The binder covers a largely helical surface of the Yersinia tail fiber assembly protein, where a strip of aliphatic side chains and a methionine is interspersed with glutamine, lysine and arginine, and a loop asparagine lies at one end.

Target sequence: MNDIWTGTAWEIDQQALKARHIATASQQKTALINQVSDHINILHDAIAIDNQQTDIQQLAALKQYRVALMRIDPDTAPEIDWPALPQ

Starting design, a 66-residue minibinder: SLERALREFERELPRIIEDNARLFEEYGGGGNAEAVLFIAFLDIENLILSFIDKNKEVIEAELAAQ

Modelled complex:
Amino acid sequence: MNDIWTGTAWEIDQQALKARHIATASQQKTALINQVSDHINILHDAIAIDNQQTDIQQLAALKQYRVALMRIDPDTAPEIDWPALPQ
Amino acid sequence: SLERALREFERELPRIIEDNARLFEEYGGGGNAEAVLFIAFLDIENLILSFIDKNKEVIEAELAAQ
């Protein structure tokens, strides 16, 4: 809390709250994208080794999840519909 | 910079096409053909979204420097 003004204190508090929500959402989006990208790389290597049909379907599901993450706009925080991690 | 972002895009798109062509050759039979084509689409969409995100950051940084 950096100041208290007549007539603007509530607005400054709401701006700070919104900024915190946006920063948190941006950090979460980056973290989830990095995590699924690592999982995709591991699965890519596993497919090259064991050649399983179910691995190809899983790869598609993980990439679909990553695209959904990329589409998230952190500026809409806290009203964000985070995609579910595929099984 | 935008020039670097465009060069990365120009390099990555042929790689995605080549990787998906290999994936289709190796795994496109046995019911995988639709999944492999979908993967190609997802890879292209991810590339486009990444390019837009990188350009947004560069533009915002340049505007802030004015």

All structures and outcomes described here reflect a computational prediction of the interface, and none was measured in the laboratory.

In the starting design, binder helix 2 supplied most of the contacts. Its N32 lay against target Q53 and I56, F38 against target Q64, and L49 against target M70. Binder I39 and L42 covered the target helix from L59 to V67, while binder D43 and E45 formed salt bridges with target K63 and R71, respectively. From helix 1, binder Y27 reached target I47, N51 and I56. All replacements were in the binder, and each variant was compared with its parent, the best design up to that point.

## Variant 1: N46L/L49K

N46L/L49K reduced predicted binding. In the parent, binder L49 rested on target M70, and N46 grazed target R66, V67 and M70. The variant could not be placed reliably on the target. A charged lysine may be a poor partner for methionine, although the two replacements were not separated.

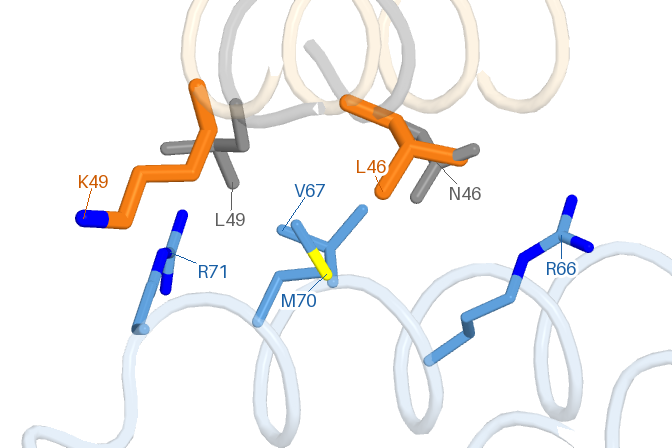
N46L/L49K near target R66, V67, M70 and R71, with old side chains in gray, new ones in orange and target residues in blue. In every panel, a dashed line is a polar contact in that particular model; only those that persist from model to model count as bonds in the text.

## Variant 2: L42S

With L42S, the modelled interface deteriorated sharply. Binder L42 had sat at its centre, among target A60, K63, Q64 and V67, and no dependable pose emerged with serine. A small polar side chain probably cannot cover the nonpolar surface that leucine buried.

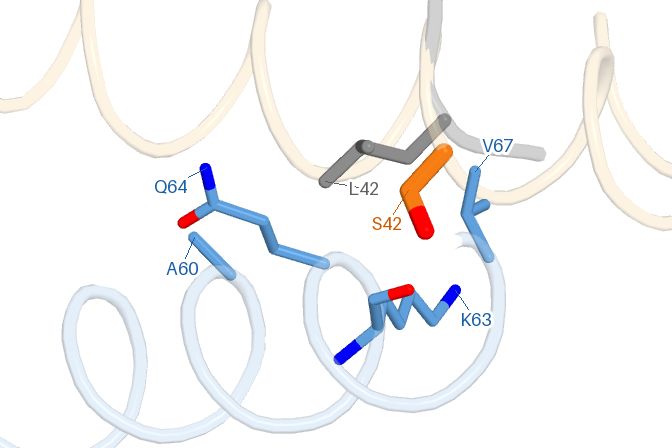
L42S overlaid on the parent's pose, with target A60, K63, Q64 and V67.

## Variant 3: N32W/A35V

The N32W/A35V variant ranked far lower than the parent. Near the start of helix 2, binder N32 had contacted target Q53 and I56, while A35 skimmed target I56, Q57 and A60. Added bulk may have crowded this end, but the variant's placement was uncertain and neither replacement could be singled out.

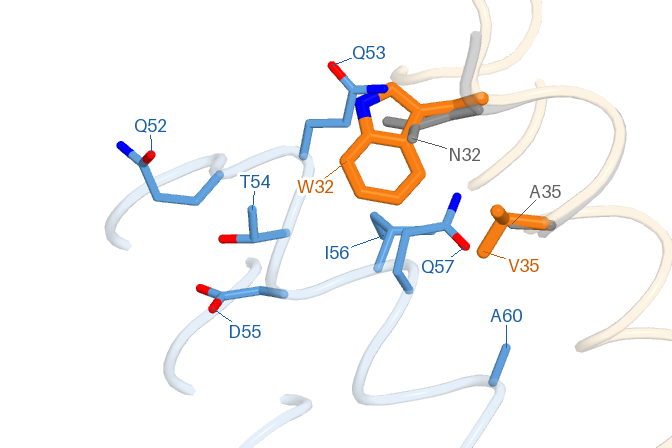
N32W/A35V superimposed on the parent complex, beside target Q53, I56, Q57 and A60.

## Variant 4: L23F/L49V

Predicted binding was greatly reduced by L23F/L49V. Binder L23, on helix 1, had made marginal contact with target I56 and L59, and L49 had met target M70. The shorter valine, also less suited to a helix, may have lost that methionine contact. Without a reliable pose, the part played by F23 remained open.

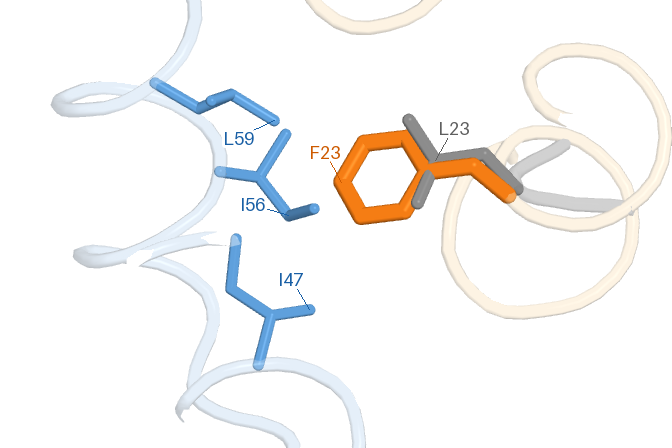
L23F overlaid on the parent's pose, near target I47, I56 and L59.

## Variant 5: L42F

L42F ranked much lower. Leucine's packing against target A60, K63, Q64 and V67 gave way to a poorly defined complex. Because phenylalanine is also hydrophobic, the result suggested that shape matters here, with a broad, rigid ring fitting less well than a branched chain.

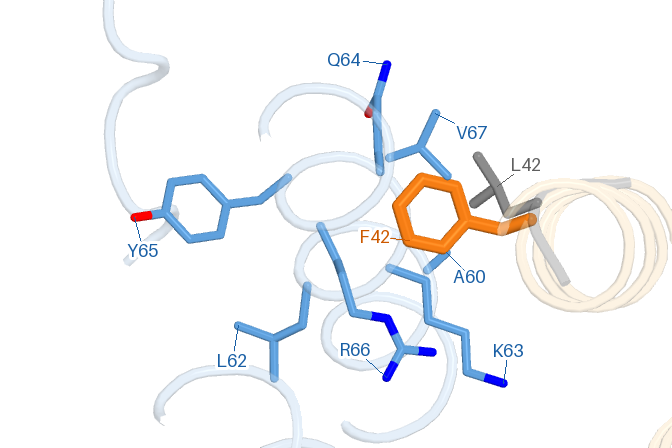
L42F superimposed on the parent complex, with target residues including A60, K63, Q64 and V67.

## Variant 6: L42K/S50Y

The pair L42K/S50Y strongly reduced predicted binding, and no convincing arrangement of the chains was found. Lysine would replace the central leucine with a positive charge beside target K63, a plausible penalty. Binder S50 had only brushed target M70, and the effect of tyrosine there was not isolated.

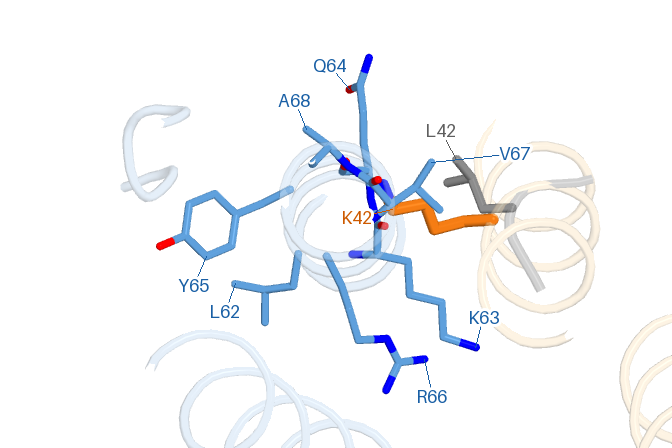
L42K shown on the parent's pose, near target K63, Q64 and V67.

## Variant 7: G30Y/L49Y

For G30Y/L49Y, the modelled interface deteriorated. Binder G30, in the loop between the helices, had been at the fringe of target Q53, and L49 had lain on target M70. The new pose was too uncertain to interpret. Either lost loop flexibility or a poor fit of tyrosine against the methionine could have contributed.

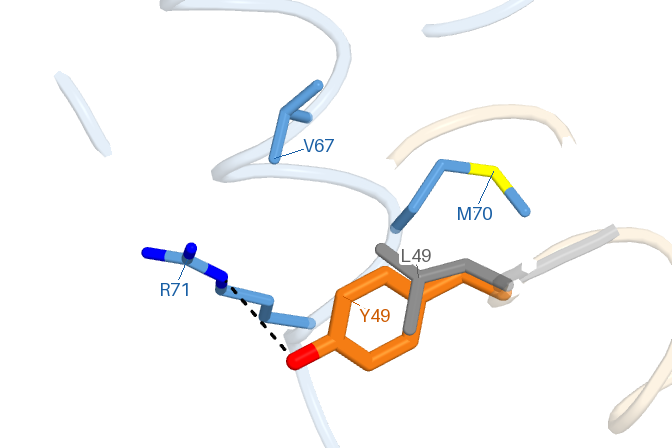
L49Y beside target V67, M70 and R71.

## Variant 8: L42Q/E45M

L42Q/E45M produced a large reduction in predicted binding and left the binder's position unresolved. The replacements made the central leucine site polar and removed the glutamate that had contacted target V67 and paired with target R71. Both could be costly, although E45 was never replaced alone.

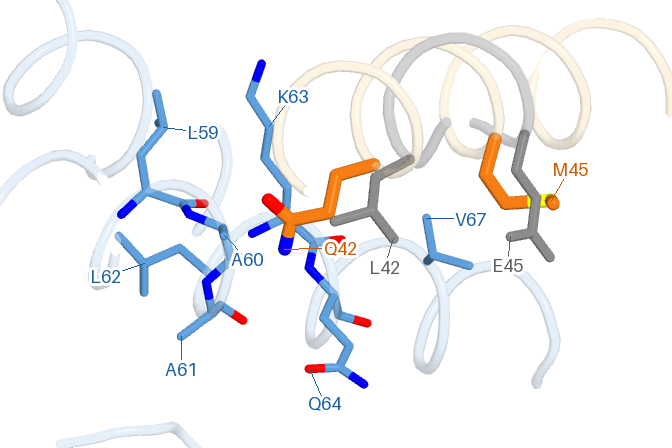
L42Q/E45M overlaid on the parent complex, with target A60, K63, Q64 and V67.

## Variant 9: D43Q

The single replacement D43Q ranked far below the parent. Binder D43 had packed against target K63 and formed a salt bridge with it, whereas glutamine gave no trustworthy pose. Since glutamine is longer and uncharged, the site appeared to favor a short acidic side chain.

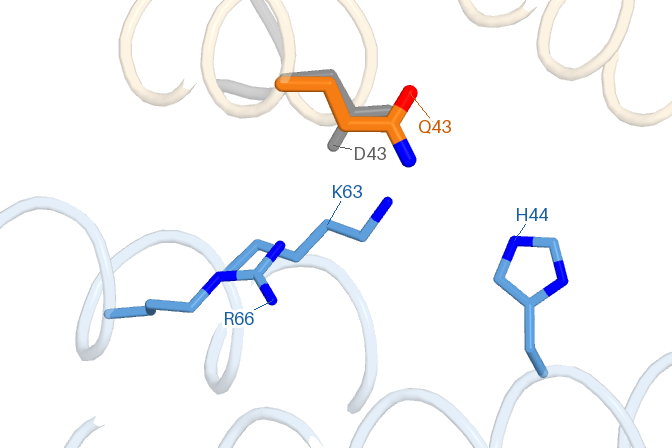
D43Q shown on the parent's pose, near target H44, K63 and R66.

## Variant 10: Y27H

Y27H improved predicted binding. On binder helix 1, histidine kept tyrosine's hydrogen bond to the backbone of target I47 and its packing against target I47, N51 and I56. It also gained a hydrogen bond to target N51, suggesting that the compact, nitrogen-bearing ring suits this polar loop residue. This variant became the parent.

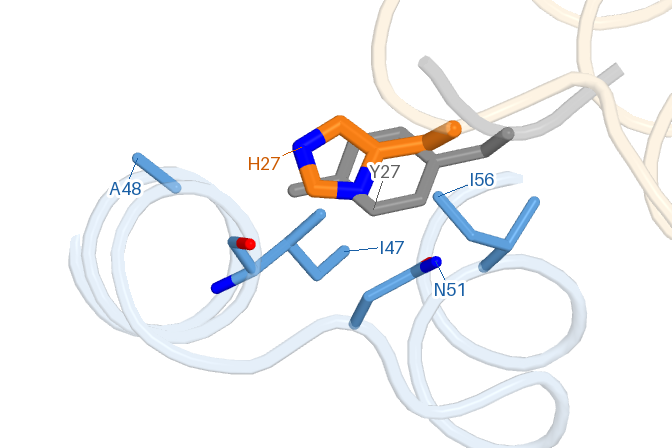
Y27H with target I47, A48, N51 and I56.

## Variant 11: A35I/N46L

Predicted binding was essentially unchanged by A35I/N46L. Both positions went from glancing contact to packing, binder I35 against target I56 and Q57, and L46 against target R66 and M70. However, binder N32 lost its contact with target I56, which may have offset the gains. Neither replacement was retained.

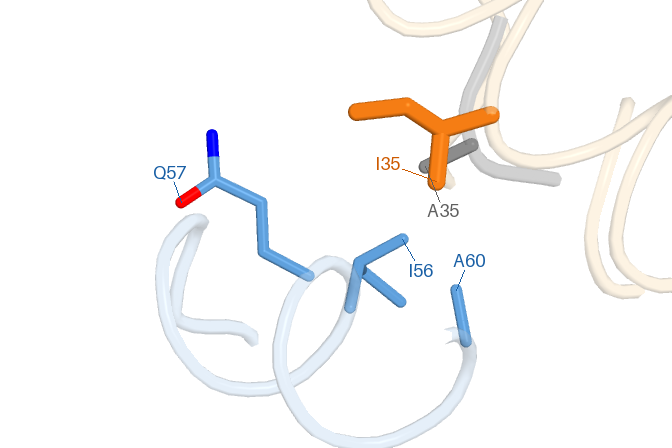
A35I next to target I56, Q57 and A60.

## Variant 12: F38L/N46F

With F38L/N46F, the modelled interface improved. Binder position 38 gave up its packing against target Q64 and only grazed target A60, while F46 settled onto target R66 and M70, which asparagine had scarcely reached. An aromatic face can pair well with both arginine and methionine, making F46 a plausible contributor, though it was not tested alone. Both replacements were carried forward.

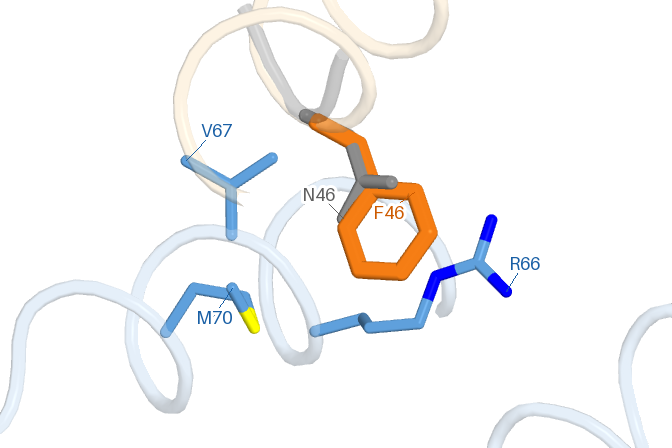
N46F with target R66, V67 and M70.

## Variant 13: N32Y/L49Q

N32Y/L49Q ranked far lower. Binder Y32 kept the contact with target I56 and added target Q53, and Q49 still lay against target M70, so the contacts did not explain the drop. A polar amide may be a poorer neighbor for methionine than leucine is, but the tyrosine could also have been responsible.

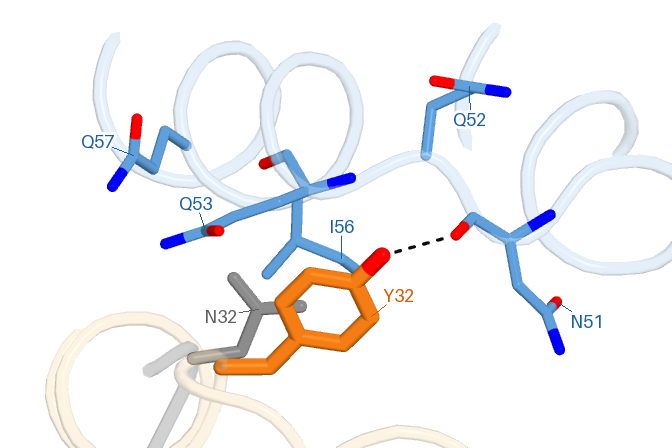
N32Y near target N51, Q53, I56 and Q57.

## Variant 14: L23F/I52L

The L23F/I52L variant ranked higher and became the parent. Binder L23 had only skimmed target I56, whereas F23 packed against target I47 and L59. Binder position 52 made no consistent target contact before or after. Elsewhere, binder N32 gained contact with target Q53, and binder L49 with target R71.

The longer reach of phenylalanine toward an aliphatic patch is a likely explanation, although an indirect effect of I52L cannot be excluded. L23F had also appeared in variant 4, whose loss may therefore have reflected L49V or the different parent.

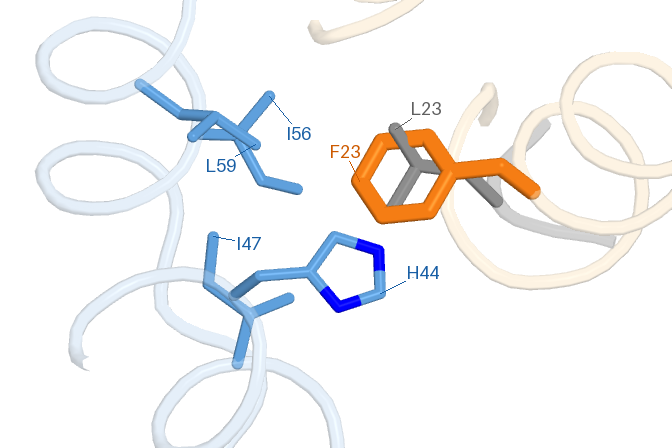
L23F beside target H44, I47, I56 and L59.

## Variant 15: F23H/V36W

F23H/V36W reduced predicted binding. At binder position 23, packing against target I47 and L59 gave way to a faint contact with target H44. Binder W36 reached target I56 and L59, going beyond valine's light touch on I56, but binder H27 lost target I56 and binder N32 lost target Q53. The tryptophan may have displaced its neighbors without making up for the phenylalanine.

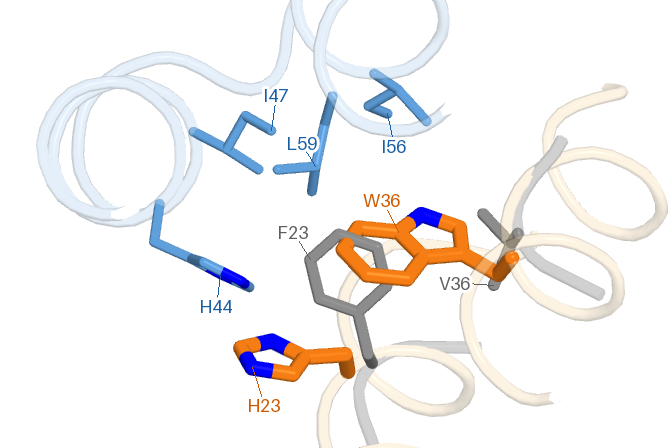
F23H/V36W with target H44, I47, I56 and L59.

## Variant 16: H27Y/K54R

H27Y/K54R ranked about level with the parent and was not kept. Tyrosine preserved packing against target I47, N51 and I56 but lacked the hydrogen bond to N51, and binder F23 lost contact with target I47. Neither residue at binder position 54 engaged the target consistently. These losses did not account for the even result, which suggested that histidine's advantage depends on context.

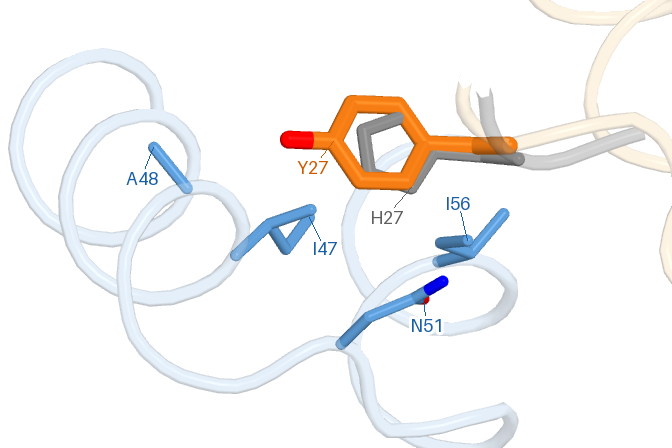
H27Y near target I47, A48, N51 and I56.

## Variant 17: D43S

After D43S, the modelled interface deteriorated markedly. Serine formed a hydrogen bond with target K63, but aspartate's salt bridge and packing were gone. Together with D43Q, this pointed to the negative charge as the important feature, since neither a longer nor a shorter neutral polar residue could substitute.

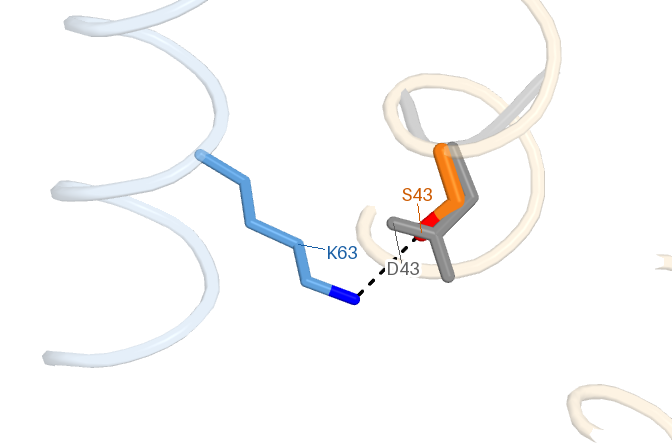
D43S beside target K63.

## Variant 18: S50M

S50M left predicted binding about the same. Methionine packed against target M70, which binder S50 had hardly reached. With binder F46 and L49 already on that residue, further coverage may have offered little, and the parent was retained.

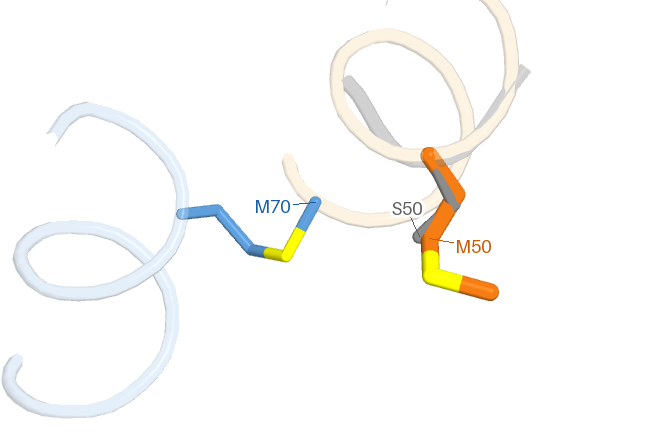
S50M next to target M70.

## Variant 19: G31L

G31L ranked lower and was not adopted. In the binder loop, G31 had lightly contacted target Q53, whereas leucine packed against target I56. The added contact did not explain the decline, but glycine may allow a turn geometry that is strained with leucine.

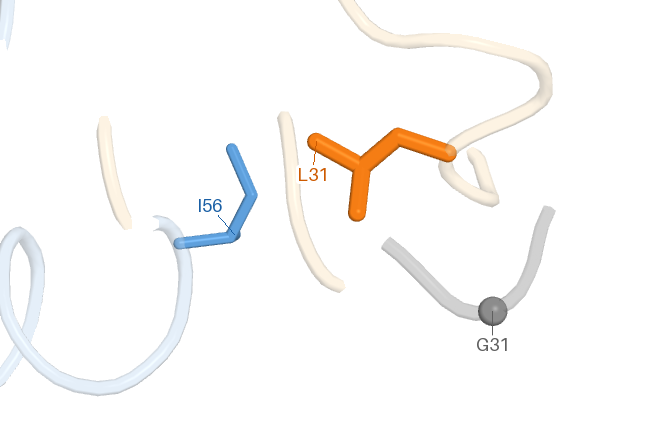
G31L near target I56, with the parent binder overlaid on the variant's pose.

## The resulting design and the target's preferences

Variant 14 was the best design overall. It carried L23F/Y27H/F38L/N46F/I52L, ranked far higher than the start and had a confidently predicted interface.

Final sequence: SLERALREFERELPRIIEDNARFFEEHGGGGNAEAVLLIAFLDIEFLILSFLDKNKEVIEAELAAQ

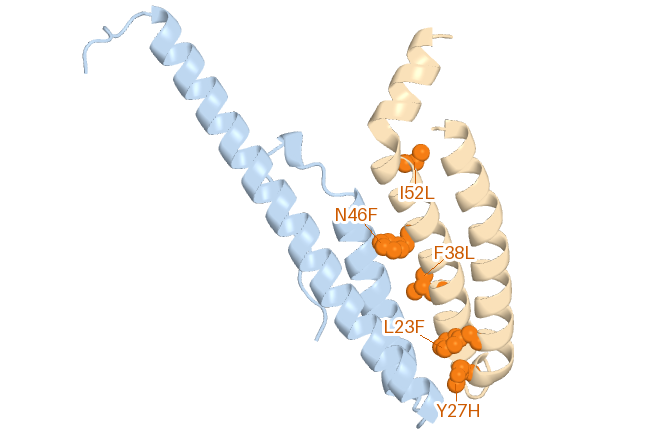
The whole final complex, with the target in pale blue, the binder in pale orange and side chains that differ from the start as orange spheres.

The predictions most clearly favor leucine at binder position 42, against target A60, K63, Q64 and V67, and aspartate at 43, paired with target K63. Every variant that altered either ranked far lower. Binder I39 on target L59, A60 and K63, and the salt bridge from binder E45 to target R71, complete this central region, though neither was tested individually.

On one flank, the predictions favor phenylalanine at binder position 46, over target R66 and M70, and leucine at 49, against target M70 and R71. On the other, they favor phenylalanine at binder position 23 for target I47 and L59, a ring at 27 near target I47, N51 and I56, and asparagine at 32 beside target Q53 and I56. Histidine at 27 can add a hydrogen bond to target N51, though tyrosine was comparable in one setting. Most of these flanking preferences rest on paired replacements and are less certain.

The predictions disfavor small, polar or aromatic residues at binder position 42, loss of the charge at 43 and, more tentatively, replacing L49 or putting bulky residues in place of the binder's loop glycines. Extra contact alone did not reliably improve predicted binding, and larger side chains appeared most useful where they reached nonpolar target surface without disturbing their neighbors.